# Minibinder variants against ATP synthase subunit delta

A lone lysine on a loop stood out in the binding site of ATP synthase subunit delta from Clostridium acetobutylicum, a mostly helical surface that also held acidic, polar and hydrophobic side chains. Mutants of a 73-residue minibinder were each compared with the reference, meaning the best design up to that point. All structures and effects on binding described here were computed, not measured in a laboratory.

Target sequence: MYEFLDRRYALALYEVGEKNQKLEEYINDFGEIVHLLKNDENINQVVNHPQISTSEKKKIFMEIFKGKIDEKLLNFLLLLLEKKRIHDAEGILTQLNKISLEKHNKVVAEVRTVIPLTDNEKTTLASKLSAKYNKIIIFKEIIDKTIIGGVYVRVGDDVIDGTIKFKLESMKKVMLKEE

Starting binder sequence: SKEARRRQIKRELRKGQLAYLNRKNNLERRIKDLKARGEDPDLVKELERQLKAANEAYAAMKARYEALMAAVN

Co-folded model of the target and the binder:
């Protein structure tokens, strides 16, 4: 299973990052490298080139990154090249972020509103969500005028939909069913 | 911020390095293939001149970006 294997690589990088007290640096730098792999024409030509050996790909990565990123992160990239897993780097990054949240007892709360929450509203909502889930809350705020009003909150698979849009759609569904 | 500018400079250097390494690899492969077949000695000389010029341009590019990084600090 690709997700399981991505998670194994991510856990290895997580453990190294925590041990060296550089996890945030690794997440940031690996994220930039994932962006490069997705969007740069020249790196894609190198990585996908049928005549460029794994050894040559490693030399290219060393030329670009040695002395510019932490040596252990560089070694991780070289390992991905060796194992032919460099194309899974985005999936590995996704798992790394998930592992970091899990290990630090954190969860992301996606919050949609028509206007931004005040600082007091954020503090109150974070306290309520933290008590409900027994976790540290990381807000992802999205301004979404299509909800009309109220607040939409998603924590993992749990949805608390207090929007006016949802209430109107629920009333419409009940009315159509009764007819 | 200085940190955001440093990251921008590093990204620009990375892009230039990738472009150079891709070009260098292509030139070296063509030179190797032509020499192995004993073909087109004038073309080999021209490709070797292009490779030398690219190597020199790359060294200058690295020095320029290192100076830019130092100026931010």
């Amino acid at each position: 299973m690709y997700e399981f294997l991505d998670r194994r690589y991510a856990l290895a990088l997580y453990e190294v990052g925590e041990k060296n007290q550089k996890l945030e640096e690794y997440i940031n730098d690996f994220g930039e490298i994932v962006h490069l792999l997705k969007n740069d024409e020249n790196i894609n030509q190198v990585v996908n080139h049928p005549q460029i050996s794994t050894s040559e790909k490693k030399k290219i990565f060393m030329e670009i990154f040695k002395g510019k990123i932490d040596e252990k992160l560089l070694n991780f990239l070289l390992l991905l090249l060796e194992k032919k897993r460099i194309h899974d780097a985005e999936g590995i990054l996704t798992q790394l972020n998930k592992i970091s949240l899990e290990k630090h007892n954190k969860v992301v709360a996606e919050v949609r509103t028509v206007i931004p929450l005040t600082d007091n509203e954020k503090t109150t909502l974070a306290s309520k969500l933290s008590a409900k889930y027994n976790k540290i809350i990381i807000f992802k705020e999205i301004i979404d005028k299509t909800i009309i009003g109220g607040v939409y909150v998603r924590v993992g698979d749990d949805v608390i939909d207090g929007t006016i849009k949802f209430k109107l759609e629920s009333m419409k569904k009940v009315m159509l069913k009764e007819e | 911020s200085k940190e955001a500018r440093r990251r921008q400079i590093k990204r620009e250097l990375r892009k230039g390095q990738l472009a150079y390494l891709n070009r260098k690899n292509n030139l070296e492969r063509r030179i190797k293939d032509l020499k192995a077949r004993g073909e087109d000695p004038d073309l080999v000389k021209e490709l070797e001149r292009q490779l030398k010029a690219a190597n020199e341009a790359y060294a200058a590019m690295k020095a320029r970006y290192e100076a830019l990084m130092a100026a931010v600090n």

## 1. R29T

Introducing R29T into helix 1 of the binder lowered its predicted affinity for the target. Threonine removed a positive charge and is less suited to a helix than arginine. However, neither the starting design nor the mutant could be placed reliably on the target, so no contact explained the difference. The starting design remained the reference.

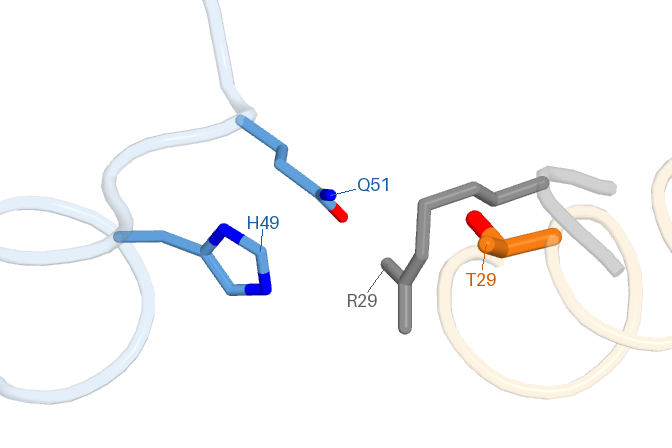
Binder substitution R29T near target H49 and Q51, with the old side chain in gray, the new one in orange and target residues in blue. Only one of the repeated predictions is pictured each time, with dashes for its possible hydrogen bonds; only those that persist from model to model count as bonds in the text.

## 2. R14I

When R14I was introduced into helix 1, predicted binding improved greatly. The binder, previously without a dependable placement, now settled with I14 against target F65 and K68. A hydrophobic side chain probably suited the phenylalanine ring and the hydrocarbon stem of the lysine, whereas arginine would have brought like charges together. R14I was carried forward.

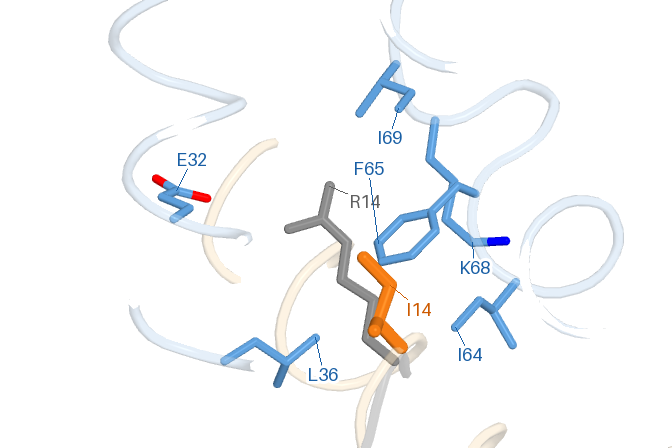
Binder R14I with target E32, L36, I64, F65, K68 and I69.

## 3. I14A

The predicted affinity class for I14A was severely compromised. Where binder I14 had rested on target F65 and K68, alanine left the complex without a well-defined arrangement. Removing the original arginine was therefore not enough: the position appeared to need substantial nonpolar bulk, which a methyl group could not supply. I14 was retained.

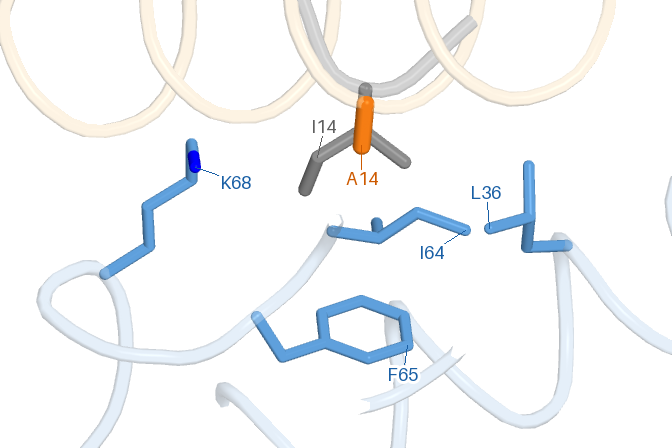
Binder I14A with target L36, I64, F65 and K68.

## 4. L18Y

Introducing L18Y into helix 1 sharply lowered the modelled affinity. In the reference, binder L18 nestled against target L36, I43 and I64, an aliphatic patch well matched to leucine. The tyrosine mutant had no reliable binding geometry, perhaps because its rigid ring and hydroxyl were too large or too polar for that spot. The reference was unchanged.

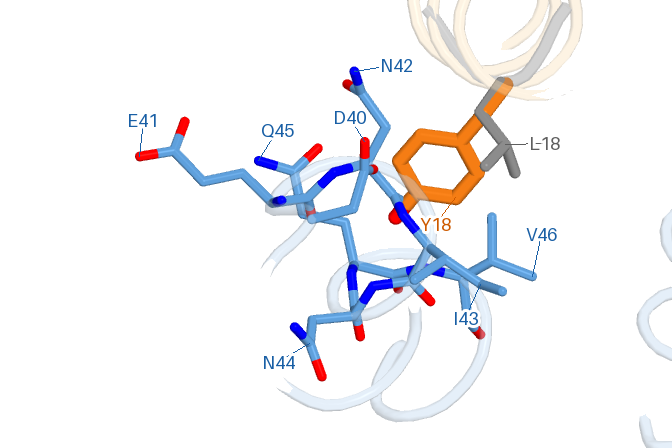
Binder L18Y laid onto the reference pose, with target D40, E41, N42, I43, N44, Q45 and V46.

## 5. L18Q

With L18Q in the binder, binding was expected to weaken greatly. Glutamine is much closer to leucine in size, yet the fit against target L36, I43 and I64 again gave way to an uncertain placement. This suggested that polarity mattered, since an amide buried among hydrocarbon side chains gives up water without finding new hydrogen-bond partners. Leucine stayed.

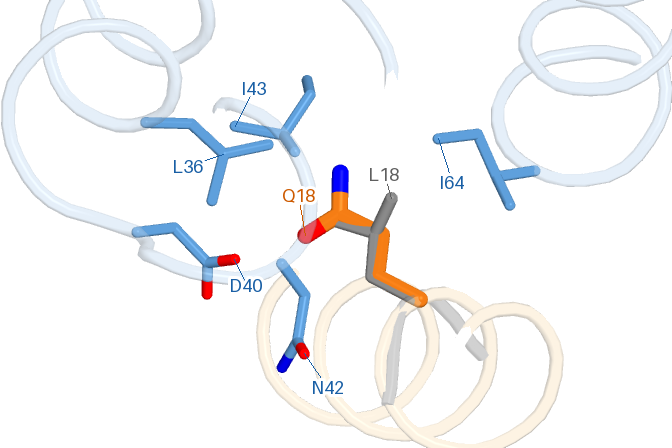
Binder L18Q superimposed on the reference pose, with target L36, D40, N42, I43 and I64.

## 6. L18D

For L18D, computed affinity was heavily compromised. No trustworthy complex emerged once a short, charged side chain replaced the leucine that had met target L36, I43 and I64. Burying a carboxylate is costly, and nearby target D40 may have added repulsion. Together, the substitutions at binder position 18 pointed to a need for a medium-sized hydrophobic residue, and L18 was kept.

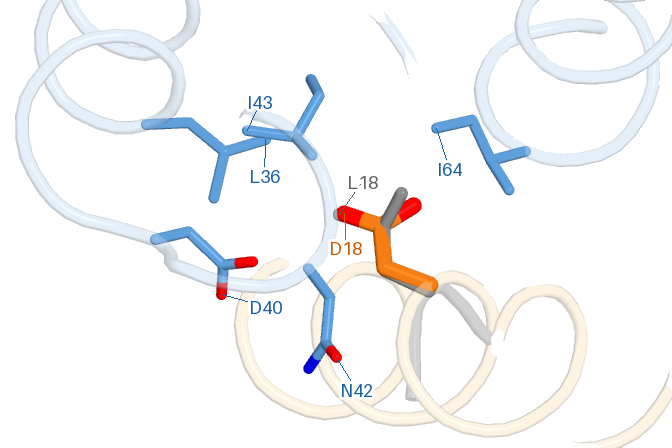
Binder L18D overlaid on the reference pose, with target L36, D40, N42, I43 and I64.

## 7. Y58H

Introducing Y58H into helix 2 kept predicted affinity about the same. Binder Y58 had hydrogen-bonded to target E63, while the shorter histidine made no consistent contact. Elsewhere, binder I14 and L21 gained packing against target I64, and binder K10 lost its packing against target K68. The hydrogen bond was apparently either dispensable or offset by these shifts. Y58H was not adopted.

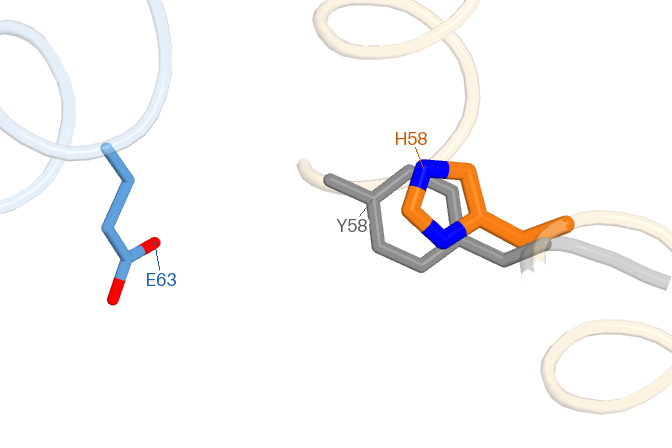
Binder Y58H with target E63.

## 8. L13H

When L13H was introduced into helix 1, modelled binding improved. Leucine had lain against target K68, which histidine only grazed, so the direct contact did not explain the gain. Binder Q17, however, acquired a hydrogen bond to the backbone of target E63, and binder Y65 came to rest on K68. Replacing leucine may have let these residues sit more favorably. The reference became L13H/R14I.

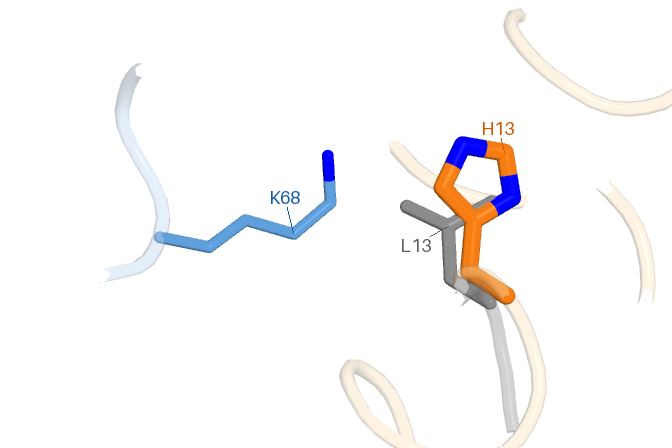
Binder L13H with target K68.

## 9. R11E

The predicted affinity class for R11E, in helix 1, was compromised. Binder R11 had formed a salt bridge with target E32, whereas glutamate found no lasting partner. New packing of binder R7 on target E32 and binder Y58 on target E63 did not make up the difference. A negative charge probably suited this acidic stretch poorly, and R11 was retained.

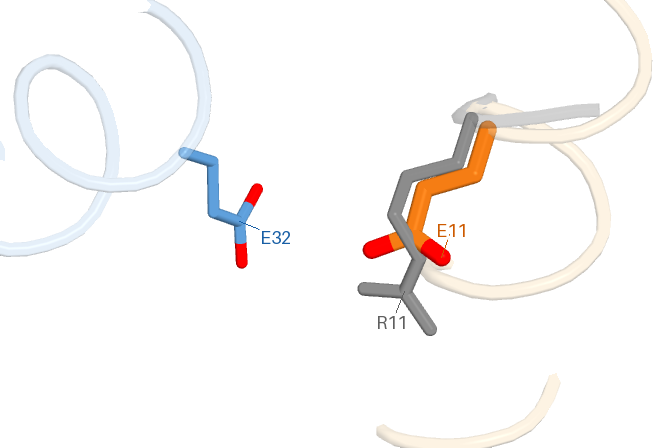
Binder R11E with target E32.

## 10. Y65K

Introducing Y65K into helix 2 greatly lowered the expected affinity. The tyrosine had leaned on target K68, but the new lysine hardly reached it, and binder K10 lost its hydrogen bond to the K68 backbone. Exchanging a flat aromatic surface for a flexible, positive side chain likely both removed support and repelled the target lysine. The mutant was set aside.

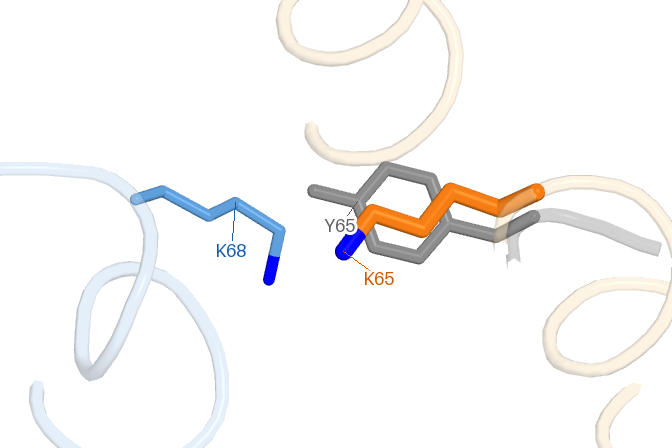
Binder Y65K with target K68.

## 11. Y65W

With Y65W in the binder, predicted binding weakened, though less than with lysine. Tryptophan preserved the packing against target K68, while binder L18 gained contact with target N42 and binder K62 formed a salt bridge with target E63. These contacts did not account for the decline. Tyrosine's smaller ring or its hydroxyl may have fitted better, and Y65 stayed.

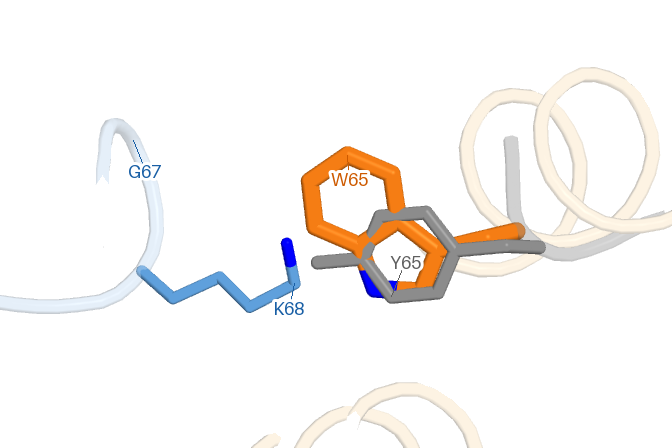
Binder Y65W with target G67 and K68.

## 12. Q17N

For Q17N, in helix 1, modelled affinity was compromised. Binder Q17 had hydrogen-bonded to target K68 and the backbone of target E63 while lying against target I64. Asparagine kept only the I64 contact, and binder K10 also lost its bond to the K68 backbone. The same amide on a shorter stem probably could not reach its partners. Q17 was kept.

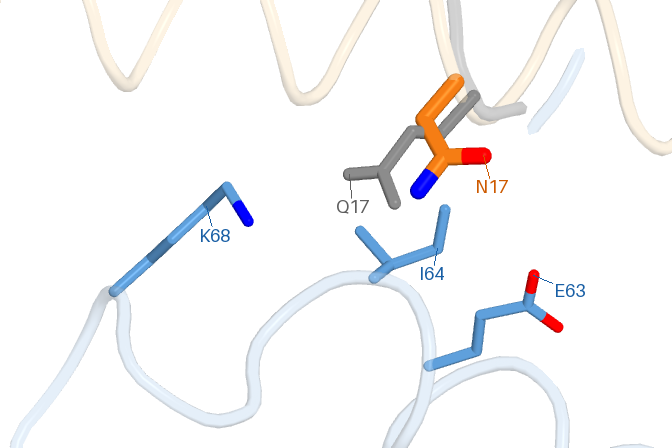
Binder Q17N with target E63, I64 and K68.

## 13. R29M

Introducing R29M left computed affinity essentially unchanged. Binder R29 had hydrogen-bonded to H49 in a target loop, and methionine packed against that histidine instead. A long, flexible side chain seemed to serve with or without a charge. That would fit the poorer result for threonine, although that mutant came from a design with no settled placement. The reference kept R29.

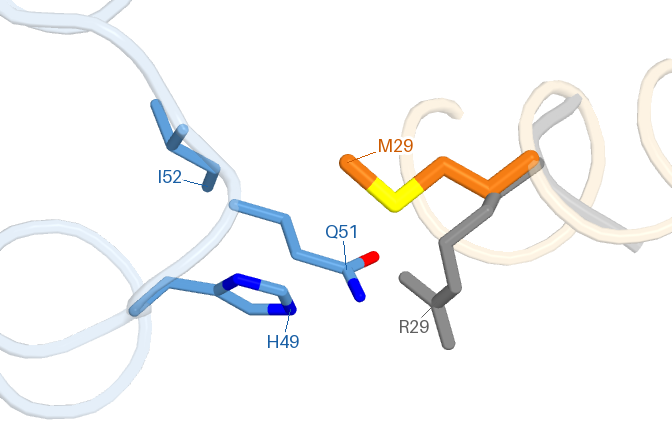
Binder R29M with target H49, Q51 and I52.

## 14. R11Y

When R11Y was introduced, predicted binding stayed about the same. In place of the salt bridge to target E32, tyrosine hydrogen-bonded to target D29 and lay across D29, E32, I33 and L36. Binder R7 traded its salt bridges with D29 and E32 for packing on target N28 and E32, binder K10 gained a salt bridge with D29, and binder Q17 lost its bond to the target E63 backbone.

The gains and losses apparently balanced, suggesting that position 11 could work through charge pairing or aromatic packing, neither of which glutamate had offered. R11Y was not carried forward.

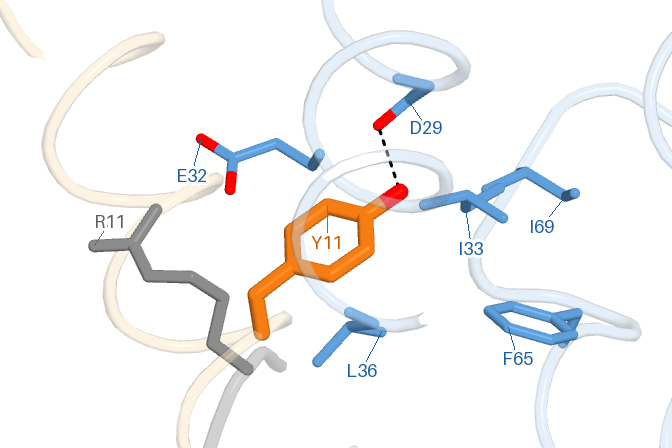
Binder R11Y with target D29, E32, I33, L36, F65 and I69.

## 15. L21F

The predicted affinity class for L21F, in helix 1, was improved. Binder L21 had touched only target I64, whereas phenylalanine spread over I60, E63 and I64. Binder K15 also gained packing against target L36, and binder K62 formed a salt bridge with E63. The broader ring probably covered hydrophobic surface that leucine had left open. The reference became L13H/R14I/L21F.

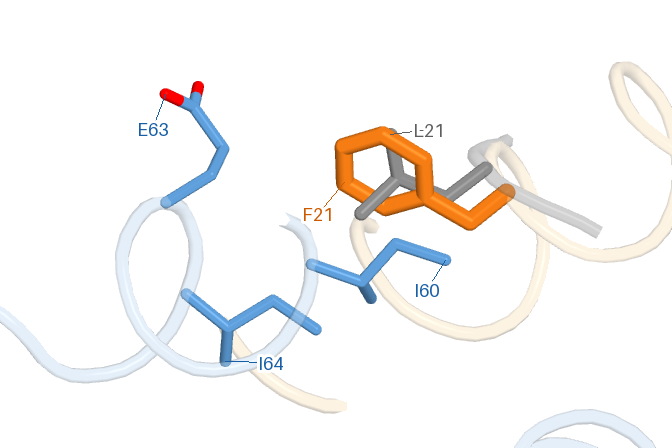
Binder L21F with target I60, E63 and I64.

## 16. I14Y

Introducing I14Y kept modelled affinity near that of the reference. Tyrosine preserved isoleucine's contacts with target I64, F65 and K68 and extended to target L36. Meanwhile, binder K15 lost contact with L36, binder Q17 lost its hydrogen bond to K68, and binder N25 no longer rested on target I52. Position 14 seemed to have room for a ring, at an offsetting cost elsewhere. I14 stayed.

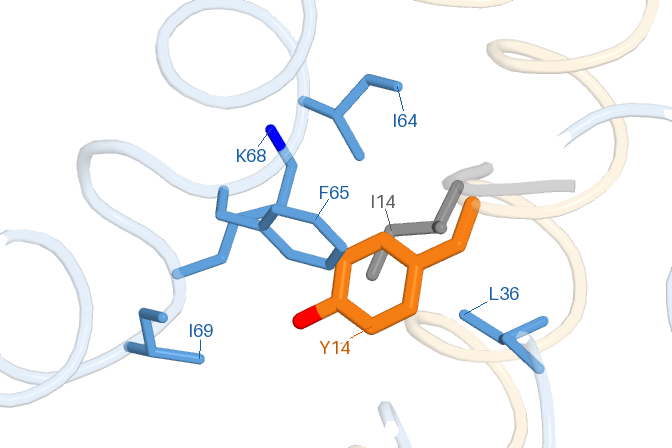
Binder I14Y with target L36, I64, F65, K68 and I69.

## 17. A19Y

With A19Y in helix 1, binding was expected to remain about the same. Binder A19 had only brushed target N42, and tyrosine made fuller contact with it. Covering this polar residue, probably at the rim of the interface, seemed to offer little of the benefit of covering hydrophobic surface. The substitution was not adopted.

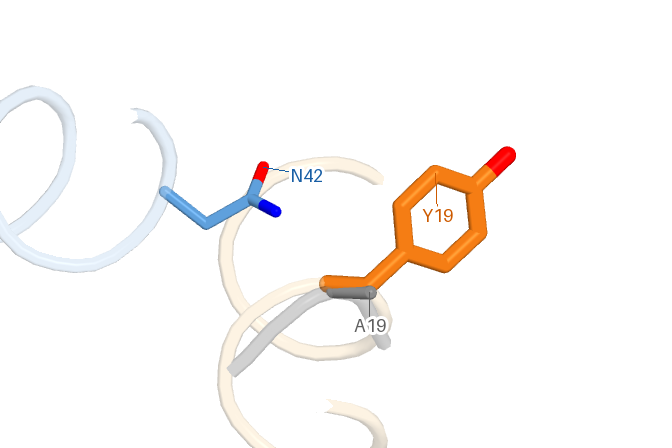
Binder A19Y with target N42.

## The final design and what the target favored

The best design overall was L13H/R14I/L21F. It was predicted to bind far better than the starting design, with a confidently modelled interface.

Final binder sequence: SKEARRRQIKREHIKGQLAYFNRKNNLERRIKDLKARGEDPDLVKELERQLKAANEAYAAMKARYEALMAAVN

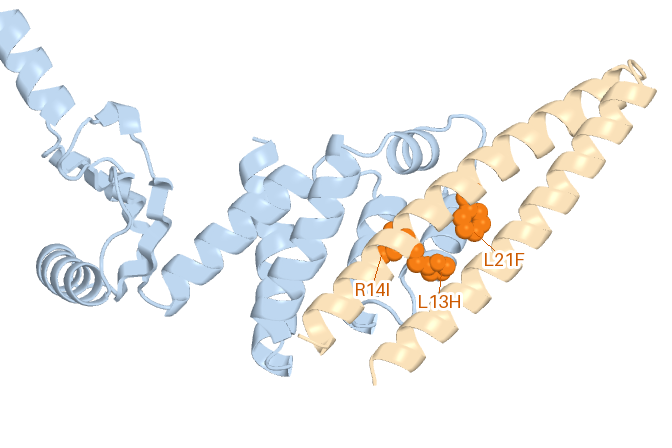
The whole final complex, with the target in pale blue, the binder in pale orange and the side chains of L13H/R14I/L21F as orange spheres.

The predictions favored a hydrophobic stripe on binder helix 1, at positions 14, 18 and 21, laid against target I43, I60, I64 and F65. Position 14 needed a sizeable, largely nonpolar side chain such as isoleucine or tyrosine. Position 18 did best with leucine, and position 21 preferred phenylalanine to leucine.

Around target K68, they favored tyrosine at binder position 65 and the reach of glutamine at 17, with binder K10 bonding to the lysine's backbone. Histidine at 13 helped, apparently indirectly. Binder R7 and R11 met the acidic patch at target D29 and E32, although tyrosine served about as well at 11. The interface was completed by binder N22 on target N42 and Q45, binder N25 on target I52, binder R29 on target H49, and binder Y58 and K62 on target E63. Tyrosine at binder position 19, methionine at 29 and histidine at 58 were tolerated without benefit.

For predicted binding, the binder residues most important to avoid were arginine or alanine at 14, tyrosine, glutamine or aspartate at 18, and lysine at 65. Glutamate at 11, asparagine at 17, tryptophan at 65 and, less certainly, threonine at 29 were also disfavored.